# Designing a minibinder against a MarR family regulator

Our target is a MarR family winged helix-turn-helix transcriptional regulator from Oscillospiraceae.

Target sequence: MNLREQNELICTCICRQTELYCEWAKRSGMSYNTMMTLYALHLEPGITQTAITQGWLLPKQTVNTVVKELQRQGYVRLEVGKDRKEKRIFFTDSGLAYAQERLGPLFALEDRALEAIGAQAAQAVVTGQLAFTAAFEREVHRGT

Starting binder: GVAELAEAAVELLEEFLEKSEDERFKRLLRRVIRFVEEIGESPEGSNPEIAKQNLEIITEAIREEYEFLQERRRAAQ

In silico complex, binder last:
Amino acid sequence: MNLREQNELICTCICRQTELYCEWAKRSGMSYNTMMTLYALHLEPGITQTAITQGWLLPKQTVNTVVKELQRQGYVRLEVGKDRKEKRIFFTDSGLAYAQERLGPLFALEDRALEAIGAQAAQAVVTGQLAFTAAFEREVHRGT
Amino acid sequence: GVAELAEAAVELLEEFLEKSEDERFKRLLRRVIRFVEEIGESPEGSNPEIAKQNLEIITEAIREEYEFLQERRRAAQ
């Protein structure tokens, strides 16, 4: 198998999947960036705004606007860690329920897609992603 | 079998979880441990030989990441 062709197919799939998330968000009344900010808060309780912006490649101003609105609505609380100057973001109980309501249909759709390819293929996708990401990280940081 | 390999993998990964000081890695590792446990608990969902290969690949990838992060920490001291 040609490594260049394999990498280009991976990239193509990533791009198509991103487009599908954008399409779903639009039909759900959310921008892609808003939806992904909620997703990041769901995946990583205590994440900072900087980590969302950098780790999820989301616009800094959009992340800030979403977090401030969620805080105003009582959906998140901000905490200062012992050695951290930037605040950590956690869902409140009502915020968790809100995120589950807004993202639940997306999670169900994702789960059905994995179910459709079967457990063996789903395990292979997760395994390959973990292994490739670890190797790619080492290659990107080689010599730093 | 698969259950025994998953059990051994969990034991090793929990050791990495205890020893690591990288919070992002630890968060990922907790999710990976749950995934490995599920492979060991759900033999009907996978071909046993492929499941064992996946467990070995995951464990090796995580071990290499752990060692990489530990080396970077020592170099920074």

Every structure and outcome here is a computed prediction, not a measurement.

## Trial 1

We begin with two swaps on the binder, arginine 31 to valine and glutamate 64 to methionine, and affinity for the target will probably decrease. Originally, Arg31 hydrogen-bonds to the backbone of the target's Leu43, and Glu64 forms a salt bridge with the target's Arg138. Afterward, the binder cannot be placed reliably, so we have no new contacts to read and cannot divide the blame. The starting design remains the running best.

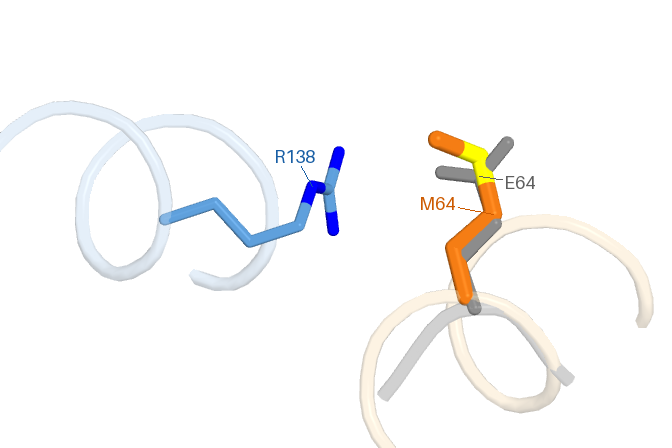
Binder glutamate 64 to methionine beside target Arg138, with the old side chain gray, the new one orange and the target blue. Throughout, dashed lines are the polar contacts of just the one model drawn; the text goes by what most predictions agree on, which may be fewer bonds.

## Trial 2

Arginine 31 to serine and glutamate 65 to proline on the binder: predicted binding is down against the running best. Again, no dependable picture of the complex emerges. The binder's Glu65 lies in its third helix, near the target's Glu137. Proline lacks the backbone hydrogen that helices rely on, so it may distort this one, though we haven't tested it alone. We keep neither swap.

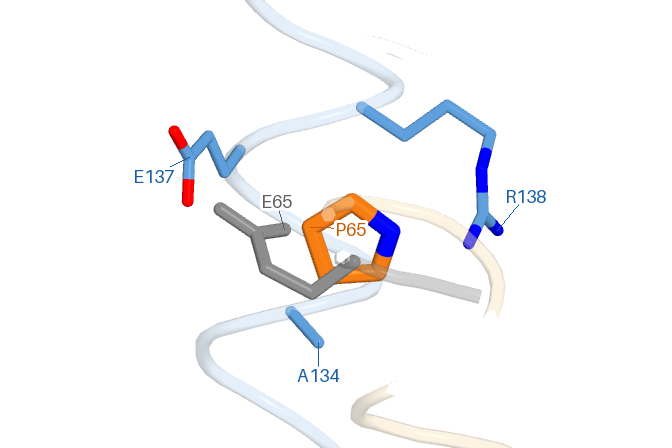
Binder glutamate 65 to proline, with target Ala134, Glu137 and Arg138.

## Trial 3

With glutamate 65 to asparagine and glutamine 70 to glutamate, the binder is predicted to hold the target more tightly. Glu65 puts a negative charge beside the target's negative Glu137. Neutral Asn65 instead hydrogen-bonds to that glutamate and rests against the target's Ala134. The binder's Arg72 also gains contacts with target His141 and Thr144, while its Glu64 loses packing against target Arg138.

Binder position 70 makes no lasting contact either way, so turning repulsion into a hydrogen bond seems the likelier explanation. Both swaps go forward.

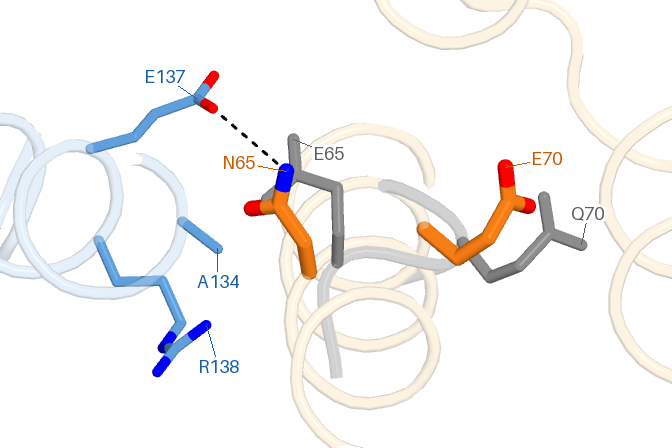
Binder glutamate 65 to asparagine and glutamine 70 to glutamate, with target Ala134, Glu137 and Arg138.

## Trial 4

Owing to alanine 61 to isoleucine and phenylalanine 68 to isoleucine, the modelled complex weakens sharply. In the running best, Ala61 sits against the target's Ala131, and Phe68 lies against the target's Arg138 and His141. The variant has no trustworthy placement. Perhaps we have crowded a tight spot, removed a useful flat ring, or both. We drop the pair.

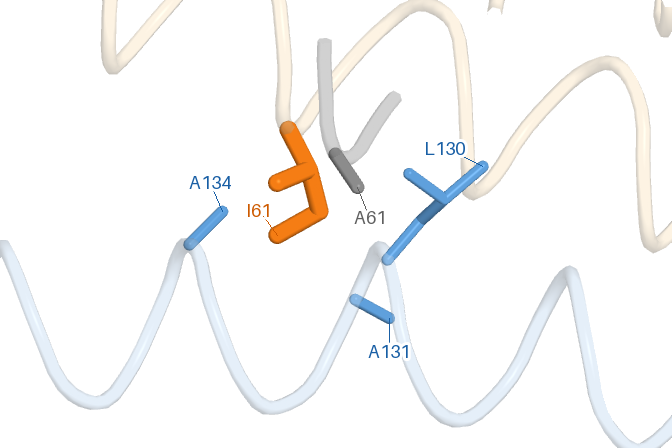
Binder alanine 61 to isoleucine, with target Leu130, Ala131 and Ala134.

## Trial 5

If we change just isoleucine 39 to alanine, affinity is expected to decrease. Ile39, on the binder's second helix, leans on the target's Gln123, and alanine seems too short to do so. The binder also loses Ile50's packing against target Gln120 and Asn54's hydrogen bond to target Gln123, which suggests that the surrounding patch loosens. Isoleucine stays.

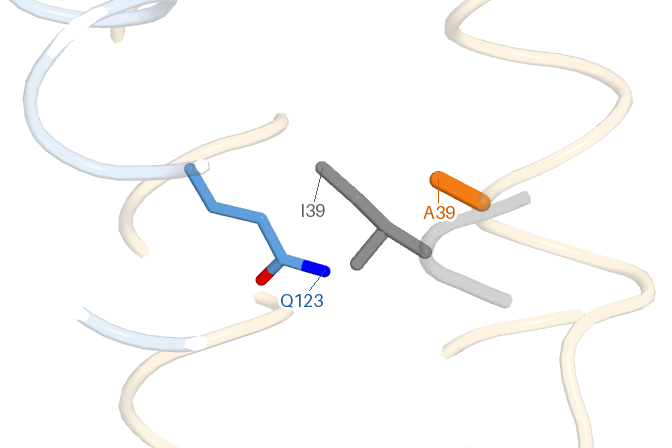
Binder isoleucine 39 to alanine, with target Gln123.

## Trial 6

Asparagine 47 to proline and isoleucine 62 to methionine on the binder: computed binding is far up on the running best. In the binder's loop, Asn47 only grazes the target's Gln120, whereas Pro47 settles against it. Met62 just reaches the target's Leu130, where isoleucine makes no regular contact. Binder Glu64 and Asn65 gain contacts with target Arg138, although Ile39, Ile50 and Asn54 each lose one with the target's Gln120 or Gln123.

Proline restricts the backbone and may steady the loop, but the swaps arrive together and share the credit. This is our new running best.

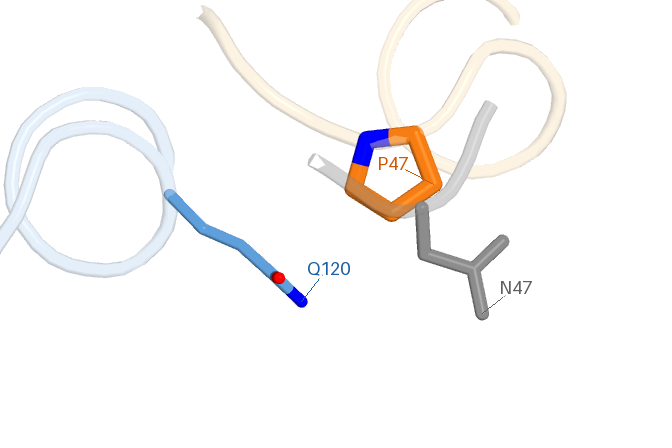
Binder asparagine 47 to proline, with target Gln120.

## Trial 7

With arginine 27 to glutamine and serine 46 to glutamate, the binder is predicted to bind much less tightly. Arg27, on its second helix, forms a salt bridge with the target's Glu44, which uncharged Gln27 hardly touches. In the loop, Glu46 keeps serine's hydrogen bond to target Gln123, but neighboring Pro47 loses its packing against target Gln120. The missing charge pair is a plausible cost, and the loop may add to it. Neither swap survives.

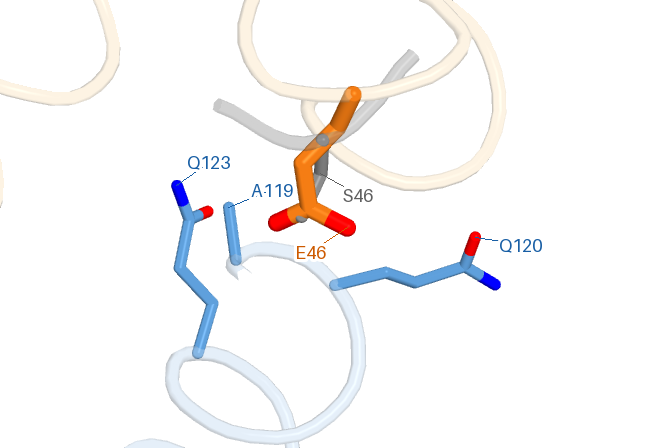
Binder serine 46 to glutamate, with target Ala119, Gln120 and Gln123.

## Trial 8

After isoleucine 57 to alanine and alanine 61 to arginine, the computed complex weakens greatly. Ile57 rests on the target's Thr127, and alanine gives that up. Arg61 still meets the target's Ala131, but other packing disappears, including binder Ile58 against target Leu130. Despite gains at target Gln123, we may have hollowed out one turn of the helix and overfilled the next. The running best stands.

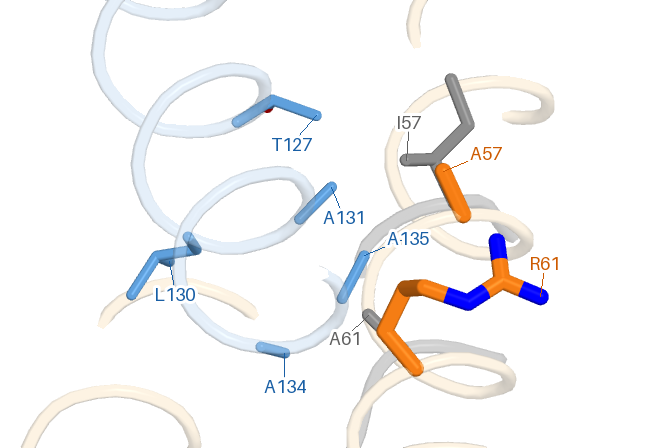
Binder isoleucine 57 to alanine and alanine 61 to arginine, with target Thr127, Leu130 and Ala131.

## Trial 9

Should we swap proline 47 to aspartate, affinity will probably fall. Asp47 only brushes the target's Gln120, and the binder's Ser46 stops packing there too. Contacts regained at target Gln123 apparently don't compensate. Because this swap stands alone, we have direct support for keeping proline, perhaps for its nonpolar ring, perhaps for its stiffness.

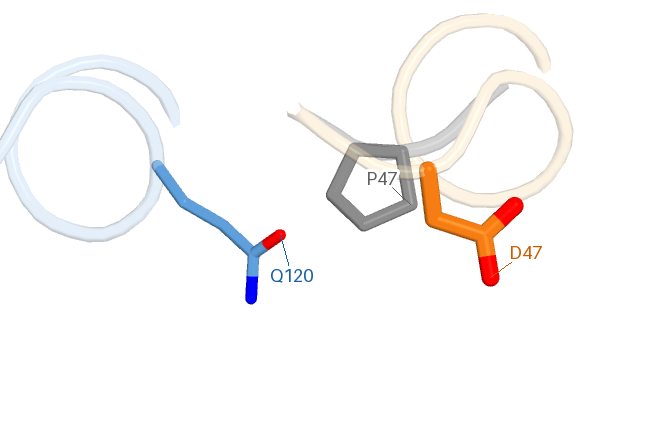
Binder proline 47 to aspartate, with target Gln120.

## Trial 10

Isoleucine 50 to serine and phenylalanine 68 to tryptophan on the binder: modelled binding is down from the running best. Locally, little changes. Ser50, like isoleucine, skims the target's Gln120, and Trp68 keeps phenylalanine's partners, target Arg138 and His141. Elsewhere, target Gln123 gains contacts, but the binder loses Ile58's packing against target Leu130 and Asn65's hydrogen bond to target Glu137. The larger ring might nudge the helix, though serine could also be responsible. We discard both.

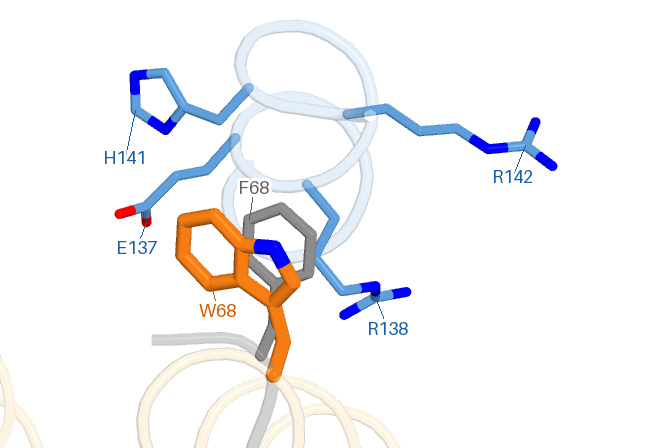
Binder phenylalanine 68 to tryptophan, with target Glu137, Arg138 and His141.

## Trial 11

With isoleucine 39 to leucine and arginine 72 to tyrosine, we expect the binder to hold on far less tightly. Leu39 makes fuller contact with the target's Gln123 than isoleucine does here. Tyr72, near the binder's end, keeps arginine's hydrogen bond to target Thr144 but no longer lies against target His141. Binder Pro47 also slips from target Gln120. Those losses may matter, though they don't clearly explain so large a drop. We leave both swaps behind.

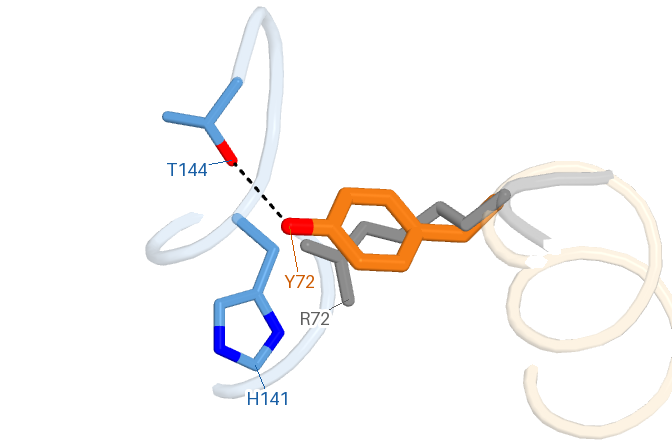
Binder arginine 72 to tyrosine, with target His141 and Thr144.

## Trial 12

Owing to a single swap, serine 46 to valine, the predicted complex strengthens. Ser46 touches the target's Gln120 and hydrogen-bonds to its Gln123. Valine gives up that bond and nestles against target Ala119 and Gln123. The binder's Arg31, Ile39 and Ile50 all gain packing as well. A compact nonpolar side chain seems to be worth more here than the hydrogen bond; remember that even glutamine has a carbon stem to lean on. Val46 joins the running best.

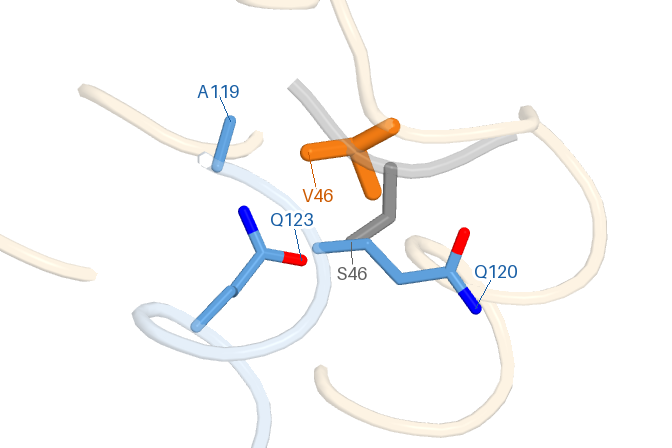
Binder serine 46 to valine, with target Ala119, Gln120 and Gln123.

## Trial 13

If we change arginine 27 to tyrosine and isoleucine 39 to glutamine, affinity is expected to fall steeply. Tyr27 still lies against the target's Glu44 but cannot form a salt bridge. Gln39 replaces packing against target Gln123 with a hydrogen bond. Once again a large loss accompanies removal of the charge at binder position 27, although again a second swap clouds the cause. We take neither.

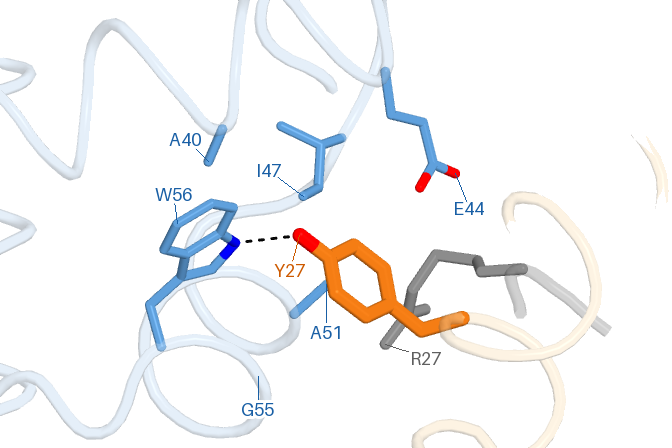
Binder arginine 27 to tyrosine, with target Glu44, Ala51, Gly55 and Trp56.

## Trial 14

Isoleucine 57 to histidine and phenylalanine 68 to isoleucine on the binder: predicted binding is below the running best. His57 preserves the contact with target Thr127. Ile68 reaches target Arg138 but misses His141, and the binder's Asn65 loses both its hydrogen bonds to the target. We might infer that phenylalanine's ring supports the polar contacts nearby, without ruling out a cost from histidine. Both swaps are set aside.

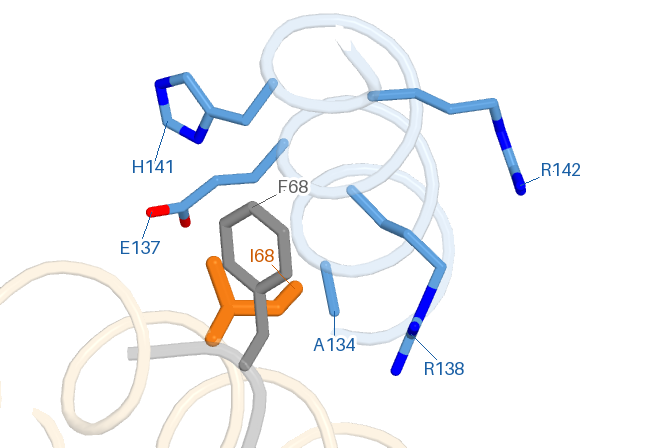
Binder phenylalanine 68 to isoleucine, with target Glu137, Arg138 and His141.

## Trial 15

With glutamate 44 to methionine and asparagine 54 to leucine, the binder is modelled as binding far more loosely. Its loop position 44 scarcely meets the target's Ala119 either way. Leu54 spreads across target Gln123, Ala124 and Thr127 but cannot make asparagine's hydrogen bond to Gln123. Binder Ile39 and Val46 come away from that glutamine, and binder Arg31 loses its bond to target Leu43. Asparagine may therefore help align this patch, and we keep the running best.

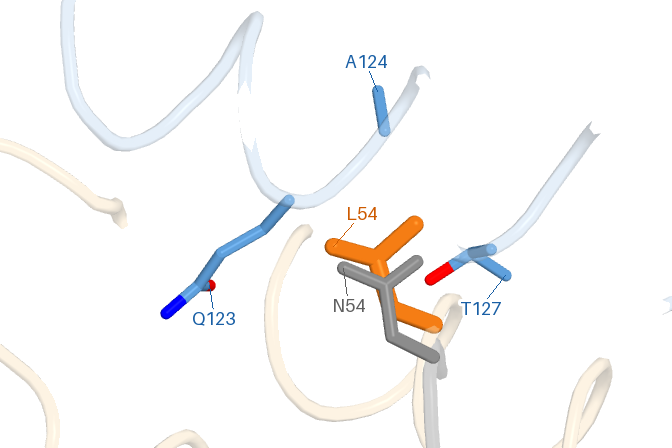
Binder asparagine 54 to leucine, with target Gln123, Ala124 and Thr127.

## Trial 16

After arginine 31 to methionine, the complex is predicted to stay about as strong as before. Arg31 both touches the target's Leu43 and hydrogen-bonds to its backbone, while Met31 makes no consistent contact. So an attractive-looking contact can apparently contribute little, and losing this one probably doesn't explain our first two trials. With no clear gain, arginine stays.

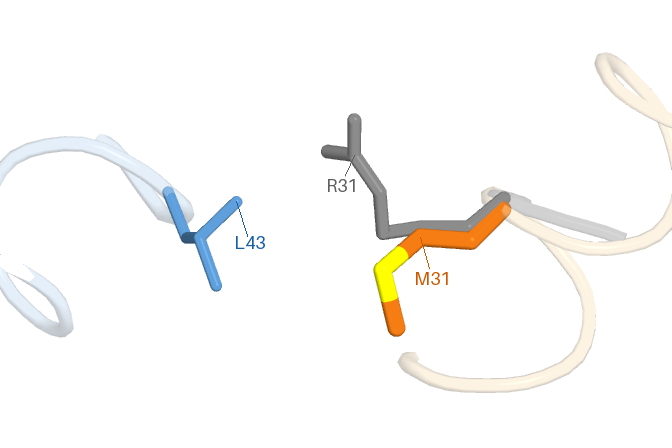
Binder arginine 31 to methionine, with target Leu43.

## What this target wants

Our overall best comes from trial 12 and is predicted to bind far better than the start, with a confidently modelled interface. It carries Val46, Pro47, Met62, Asn65 and Glu70.

Final binder: GVAELAEAAVELLEEFLEKSEDERFKRLLRRVIRFVEEIGESPEGVPPEIAKQNLEIITEAMRENYEFLEERRRAAQ

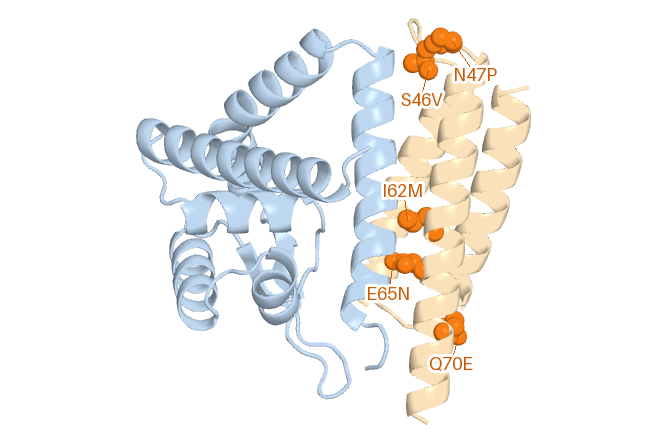
The final complex, with the target pale blue, the binder pale orange and side chains that differ from the start as orange spheres.

The predictions favor nonpolar packing against the target's Ala119, Gln120 and Gln123. Single swaps support the binder's Ile39 over alanine, Val46 over serine and Pro47 over aspartate.

Paired swaps give more tentative advice. They favor a positive binder residue 27 opposite target Glu44, and neutral hydrogen-bonding side chains at binder positions 54 and 65, facing target Gln123 and Glu137. Along the binder's third helix, they favor nonpolar Ile57 and small Ala61, then aromatic Phe68 and long Arg72 against target His141. The binder's Val32, Phe35 and Ile58 supply further nonpolar contact but are never varied, while its position 31 tolerates methionine.

Finally, the predictions steer us away from a negative charge beside target Glu137, and, on the binder, from bulk at position 61, proline within the third helix, and giving up the salt bridges of Arg27 and Glu64.